# Side-chain requirements of a minibinder against a PqqD family protein

A site built around a β-strand poses a mixed chemical problem. A partner must satisfy exposed backbone groups while accommodating the nonpolar and charged side chains around them, and any polar group it buries gives up its contact with water. The target here, a PqqD family protein from Knoellia, presented such a strand between the rest of its sheet and a group of helices. All structures and binding effects described are computed predictions, not experimental observations.

Target sequence: MKVQRRQDQVVDWLSRDGETIVLARRSIVRLSDVGAAVFALTERPVDIEDLARGLEAEFGPPGSGSALAATTDAVTELVRHGVVRRSE

Starting 68-residue minibinder: NPRYEGPGFLGSGEISPEEYRRMVDKAAKASPETWRLFLEGIDRLLEAESEEEARRIIEEILEILDAD

This is the structural model for those sequences.
């Protein structure tokens, strides 16, 4: 399974002082630290297991559960808000 | 700094690309105080319960940025 930024819906974004605001279609979305990292890492399609390794390298392991489970949850939220999509 | 928290969805209202561009262009250059007020406005947008309320909050954010 791969994850990619919804380039067809992401019109623009602003990153400043550790905050990221995205315009997806006509909706403003403010991303968490993890959401912003997923957004930055998925300009091209990324395998979700590779994405999880990248997030773990940046943030360390999650407080509970696996990095893959936490990454999957974050991706699910971003899909719901039109920021990324799953493929394959 | 919360780890692995999901993305915040901050807007339920519509904004034109031109309004969005004006908003972020000004927010990128805003004074630290105006930047804080902008982020507080975005957080209020998360709490909006109707499209009408969201539209009013967006207009207030633009006024804050225009006053910088």

The binder met the target through an N-terminal loop, a short strand and two helices. Each round compared a single binder mutation with the baseline, the best design up to that point, and only helpful mutations were carried forward.

## The N-terminal loop and the binder strand

In round 1, Y to P at position 4 was predicted to be harmless. In the N-terminal loop, tyrosine had rested against target V34, P62 and A70 and hydrogen-bonded to the backbone of target E56 and G60. Proline met target E77 instead, and binder R3 lost contact with target F59. The aromatic contacts appeared dispensable, but with no gain, tyrosine stayed.

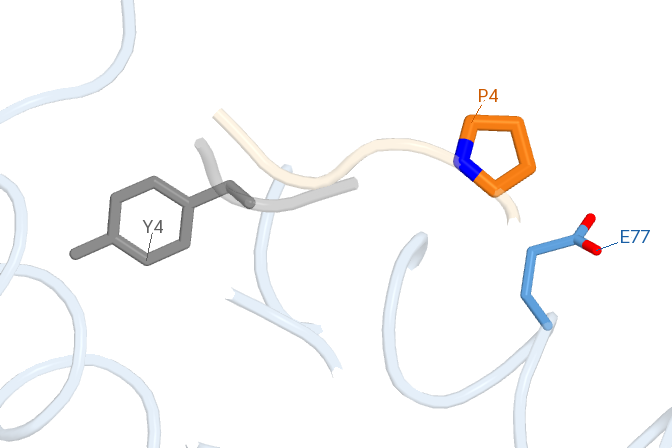
Y to P at position 4 near target E77, with the old binder overlaid on the new pose, the old side chain gray, the new one orange and the target blue. In every panel, a dashed line is a polar contact in that particular model; the discussion ignores those that don't recur across predictions.

Round 2, G to Q at position 13, was predicted to be helpful and gave a new baseline. Glycine in the binder strand had only grazed target R26 and S27, whereas glutamine formed a backbone-to-backbone hydrogen bond with target I28. Because glycine is very flexible and forms strands poorly, the benefit may have come from a better-ordered main chain.

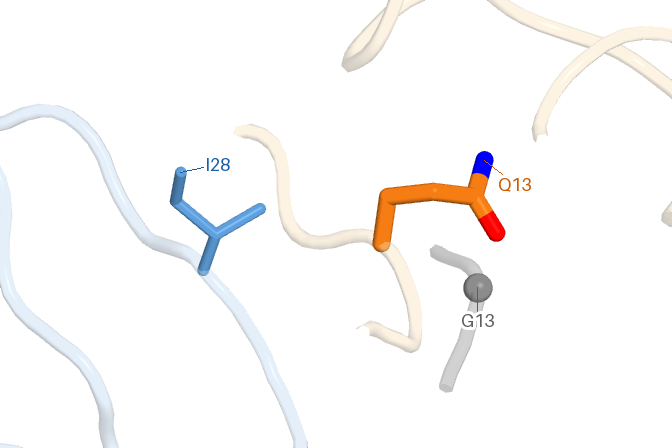
G to Q at position 13, with target I28.

L to E at position 10, in round 3, was predicted to be neutral. Leucine in the strand had lain against target R30 and L31. Glutamate contacted target R30 and S32 and paired with the R30 backbone, but formed no salt bridge despite the neighbouring positive charge.

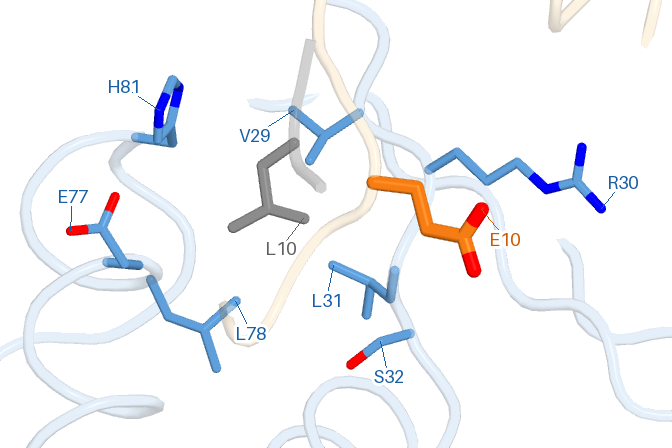
L to E at position 10, with target V29 through S32, E77, L78 and H81.

## The target strand and the binder's second helix

Round 4 introduced L to E at position 46, which was predicted to be harmful. This leucine in the second helix had made only marginal contact with target I28 and R30, and glutamate made no persistent contact. Binder Y4 also lost packing against target F59 and P61. A charge may have been poorly accommodated where the helix approached the target, although the direct contacts explained little.

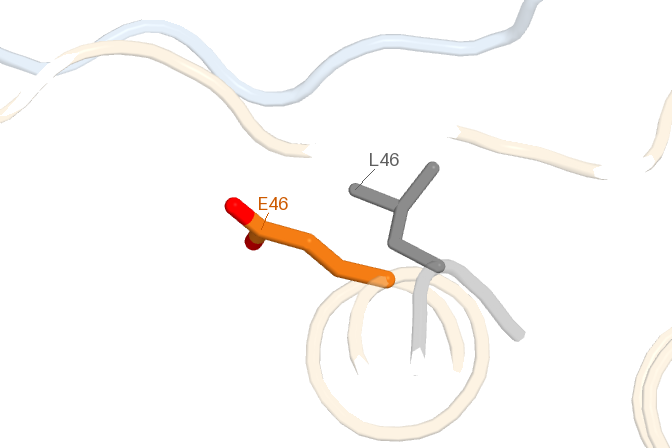
L to E at position 46, with the old binder overlaid on the new pose and no target residue near enough to draw.

In round 5, I to Y at position 15 was predicted to make no difference. Just beyond the binder strand, isoleucine had paired with the backbone of target R26 and leaned on target I28. With tyrosine the pose shifted, moving the backbone bond to target R25 and the packing to R26. Binder E14 gained a salt bridge to target R25 while binder R3 lost one to target D33, which suggested an even exchange.

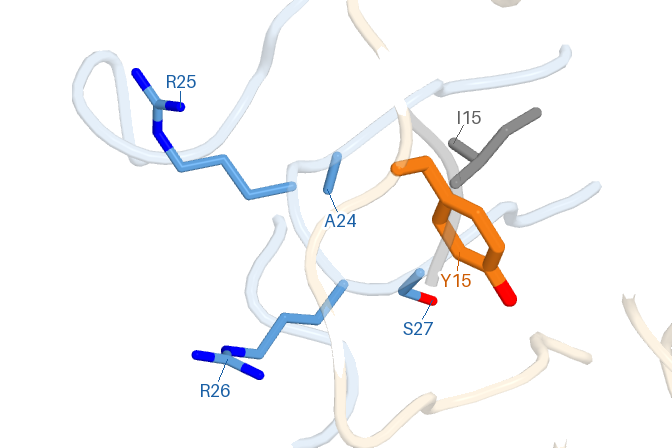
I to Y at position 15 near target A24 through S27, with the old binder overlaid on the new pose.

L to V at position 10 was predicted to be harmless in round 6. The shorter side chain kept its contact with target R30 but no longer reached target L31, and its backbone bonded to that of R30. Valine's preference for strands may have offset the reduced reach.

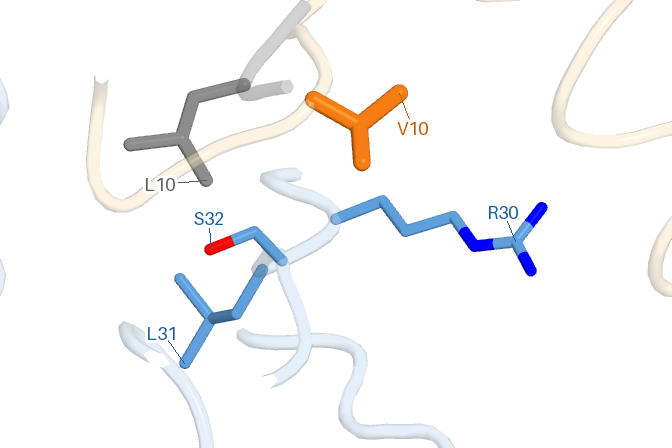
L to V at position 10 near target R30, L31 and S32, with the old binder overlaid on the new pose.

The mutation in round 7, I to N at position 42, was predicted to be harmful. Isoleucine in the second helix had packed against target R30, while asparagine only brushed target I21, I28 and R30. Arginine has a hydrocarbon stem beneath its charged tip, and a small polar amide was probably a poor match for that stem and the nearby isoleucines.

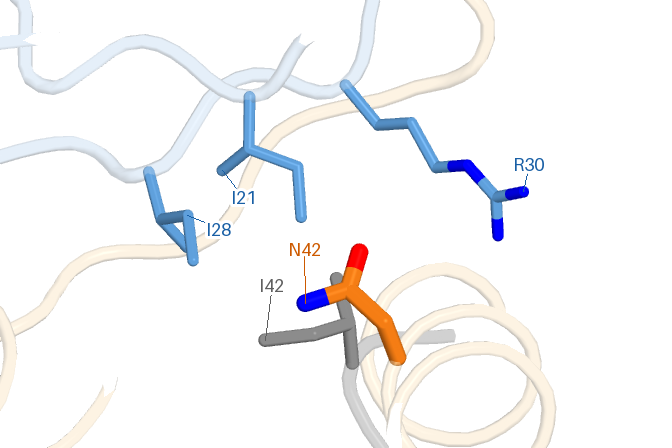
I to N at position 42, with target I21, I28 and R30.

Round 8 tested L to M at position 10, with a neutral prediction. Methionine preserved the packing against target R30 and L31, extended it to S32 and paired with the R30 backbone. The wider contact brought no advantage, and leucine remained in the baseline.

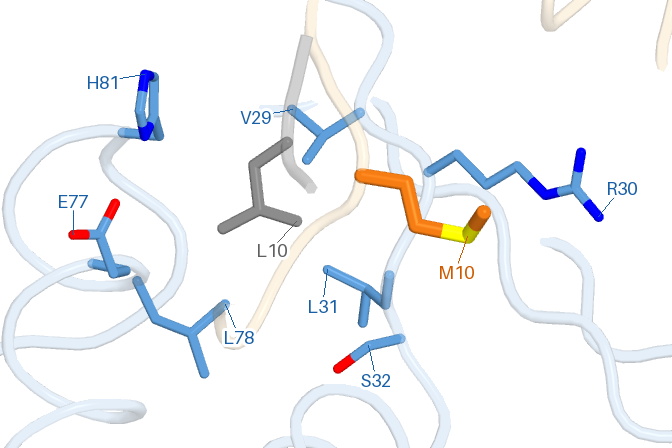
L to M at position 10, with target V29 through S32, E77, L78 and H81.

In round 9, Q to H at position 13 was predicted to be harmless. Histidine made the same backbone hydrogen bond to target I28 as glutamine, which suggested that the earlier gain had not depended on the glutamine amide.

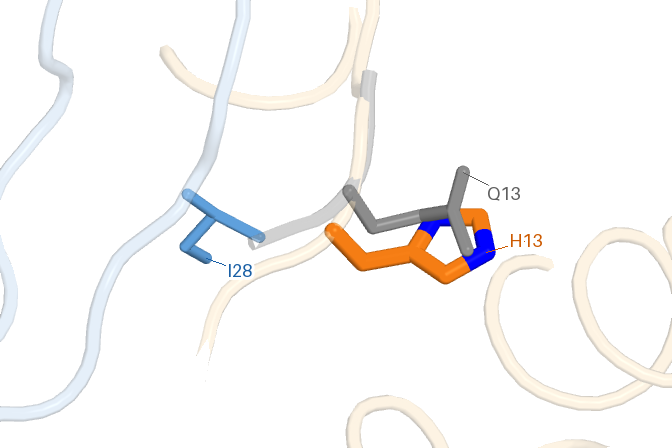
Q to H at position 13, with target I28.

## The face and edge of the target sheet

A to L at position 28, in round 10, was predicted to be neutral. This residue in the first helix kept its backbone hydrogen bond to target R16, and the larger side chain reached target L14. Binder I42 meanwhile lost its packing against target R30 and the N-terminal loop exchanged contacts, so any local benefit may have been cancelled.

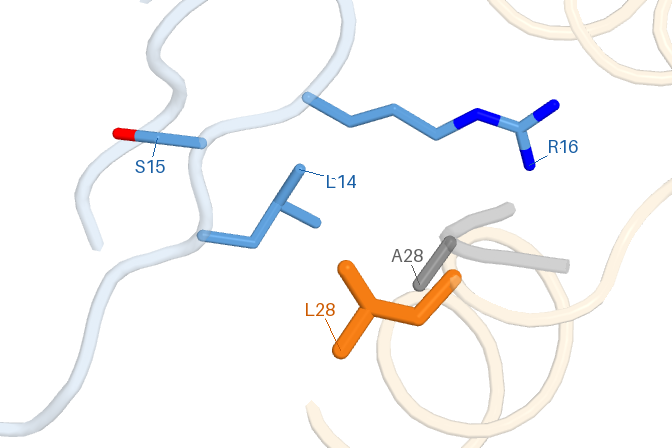
A to L at position 28, with target L14, S15 and R16.

In round 11, Y to F at position 20 was predicted to be helpful, and it joined Q13 in the baseline. From the first helix, tyrosine had covered target D12, V22, L23 and I28 and hydrogen-bonded to the backbone of target L14 and I21. Phenylalanine gave up those bonds, kept the packing and extended it to target W13 and I21. Binder R21 also gained a salt bridge to target D12. Removing the hydroxyl plausibly let the ring settle better on this largely nonpolar surface.

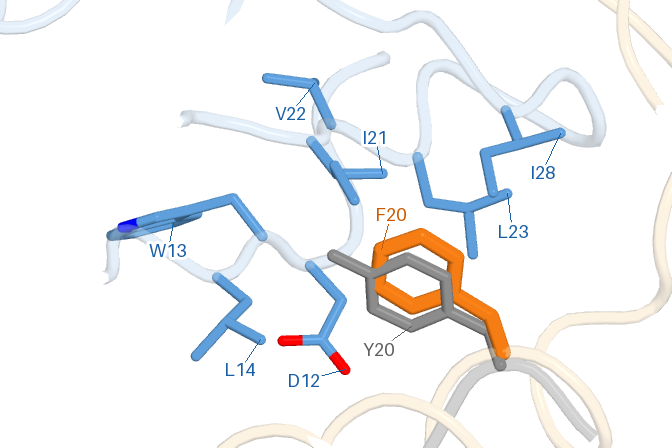
Y to F at position 20, with target D12, W13, L14, I21, V22, L23 and I28.

Round 12, I to L at position 15, was predicted to be harmless. Leucine retained the backbone bond to target R26 but lost the packing against target I28, while binder P17 gained contact with target V11. The exact branching of this side chain seemed to matter little.

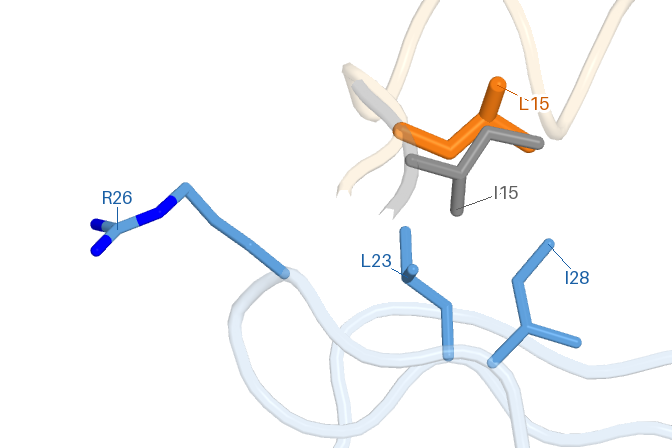
I to L at position 15, with target L23, R26 and I28.

The prediction for D to N at position 43, in round 13, was neutral. The salt bridge from the second helix to target R30 became a hydrogen bond. An uncharged polar partner apparently sufficed, perhaps because charge pairs repay much of their attraction in lost hydration.

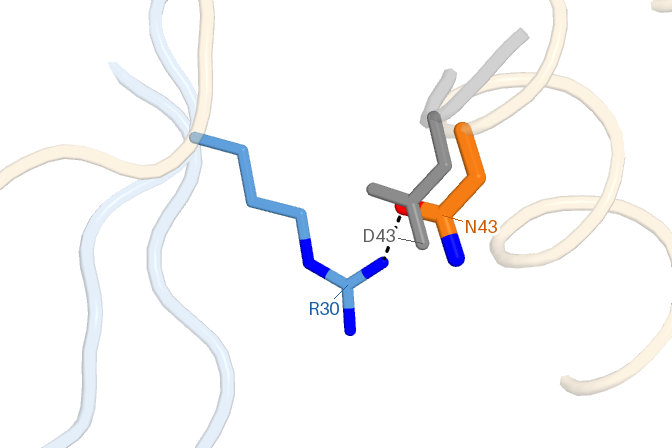
D to N at position 43, with target R30.

In round 14, L to F at position 46 was predicted to be harmless. Leucine rested against target I28 in this baseline, and phenylalanine lay against target R30 instead. Taken with the glutamate result, this suggested that nonpolar character mattered more here than a particular shape.

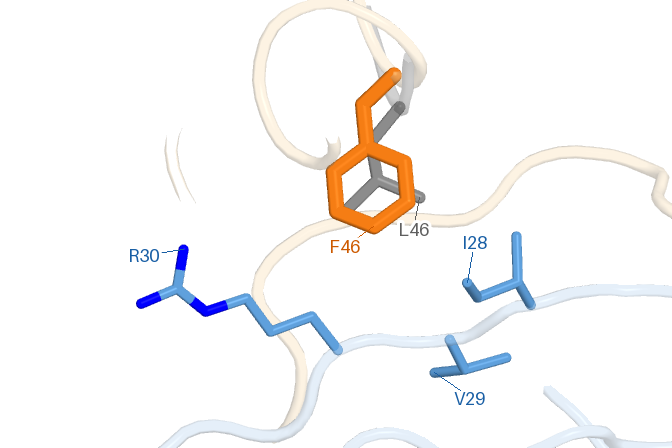
L to F at position 46, with target I28, V29 and R30.

Q to M at position 13 was predicted to be neutral in round 15. Packing against target I28 replaced the backbone bond to that residue, and binder E14 gained contact with target R26. The bond itself was therefore not indispensable. Glutamine, histidine and methionine may all have served by being less flexible in the backbone than glycine.

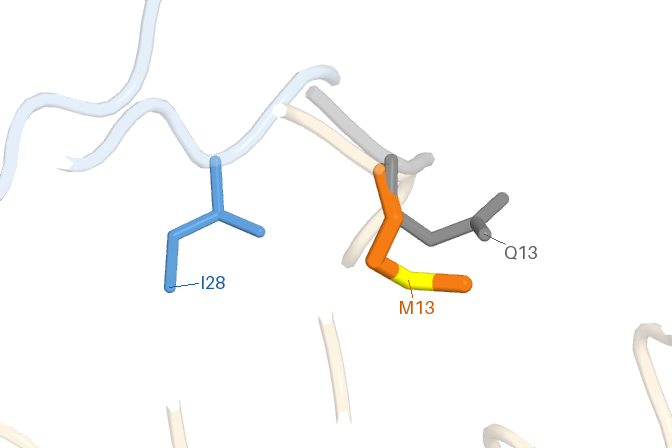
Q to M at position 13, with target I28.

## The loops flanking the binder strand

Round 16 introduced I to N at position 15, which was predicted to be harmful. The backbone bond to target R26 and the packing against target I28 gave way to glancing contact with R25 and R26. Binder Q13 also lost its bond to target I28, and binder L10 and P17 parted from target L31 and L23, respectively. Since leucine and tyrosine had been tolerated, a bulky, largely nonpolar residue probably helped seat this segment.

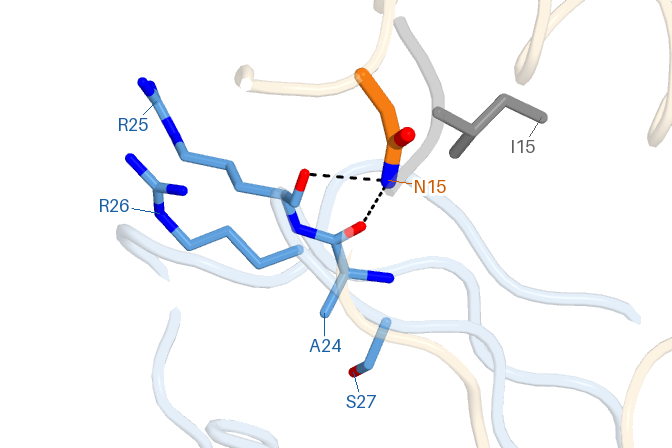
I to N at position 15 near target A24 through S27, with the old binder overlaid on the new pose.

In round 17, Y to D at position 4 was predicted to be harmless. Tyrosine had contacted target V34, L55, F59 through P62 and A70, whereas aspartate held no lasting contact and the pose shifted. The contacts did not explain why this cost so little. As with proline, a residue that looked well embedded proved replaceable in the model.

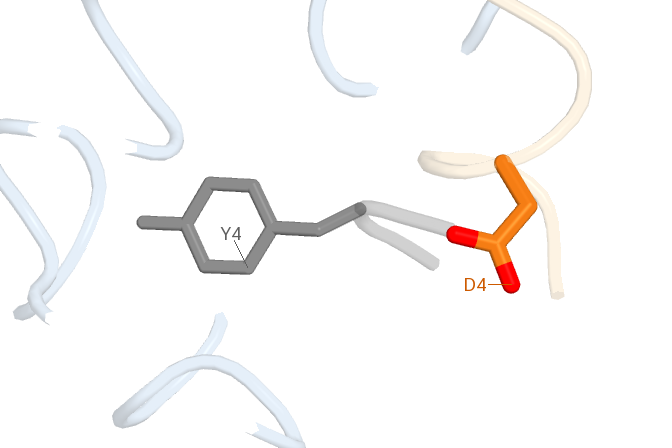
Y to D at position 4, with the old binder overlaid on the new pose and no target residue near enough to draw.

F to V at position 9, in round 18, was predicted to be very helpful and entered the baseline. Although this loop phenylalanine had packed against target V29 and H81 in the starting design, by this stage it only skimmed target R30. Valine nestled among target V29, E77, L78 and H81, between strand and helix. Binder N1 and R3 also gained contacts, while binder I42 lost its packing. The compact, branched side chain probably fitted a recess that accommodated the ring poorly.

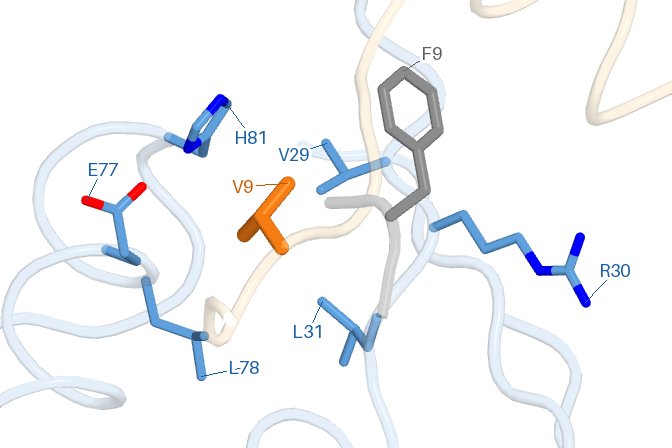
F to V at position 9 near target V29, R30, L31, E77, L78 and H81, with the old binder overlaid on the new pose.

Round 19, S to V at position 16, was predicted to be neutral. Serine in the loop before the first helix had scarcely reached target R26, and valine found no stable partner. Added nonpolar surface evidently offered nothing without a target surface to cover.

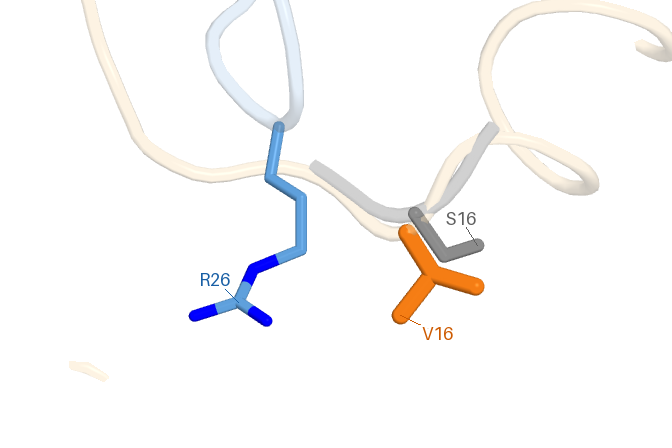
S to V at position 16, with target R26.

## The assembled interface

The best design combined G to Q at position 13, Y to F at position 20 and F to V at position 9. It was predicted to be far better than the starting design, and its interface was modelled with confidence.

Final sequence: NPRYEGPGVLGSQEISPEEFRRMVDKAAKASPETWRLFLEGIDRLLEAESEEEARRIIEEILEILDAD

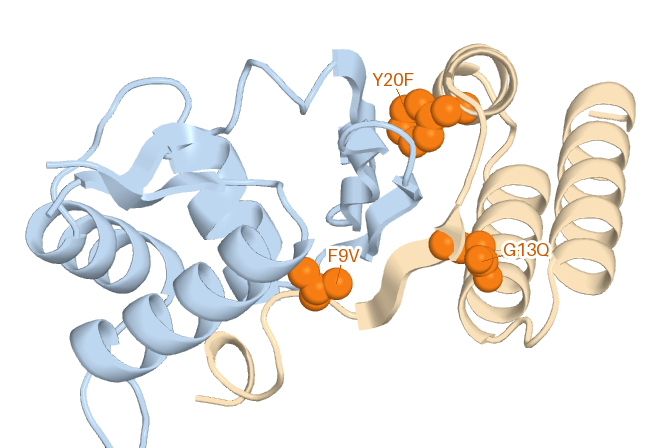
The final complex, with the target pale blue, the binder pale orange and the side chains that differ from the start as orange spheres.

The predictions favored a binder that paired its backbone with the target from R26 to S32 and placed well-fitted nonpolar side chains on either side. The clearest preferences were for compact valine at binder position 9, against target V29, E77, L78 and H81, and for phenylalanine over tyrosine at position 20, on the sheet around target I21, L23 and I28. Position 13 did better with glutamine than glycine, and histidine or methionine served about equally well.

The predictions also favored bulky, largely nonpolar residues at binder positions 15, 42 and 46, while either aspartate or asparagine at position 43 suited target R30. Binder V24 and W35 covered the region around target L14 but were never varied. Positions 4, 10, 16 and 28 accepted every substitution tried without improving. The choices to avoid were asparagine at position 15 or 42, glutamate at 46, and a return to glycine at 13, the hydroxyl at 20 or the large ring at 9.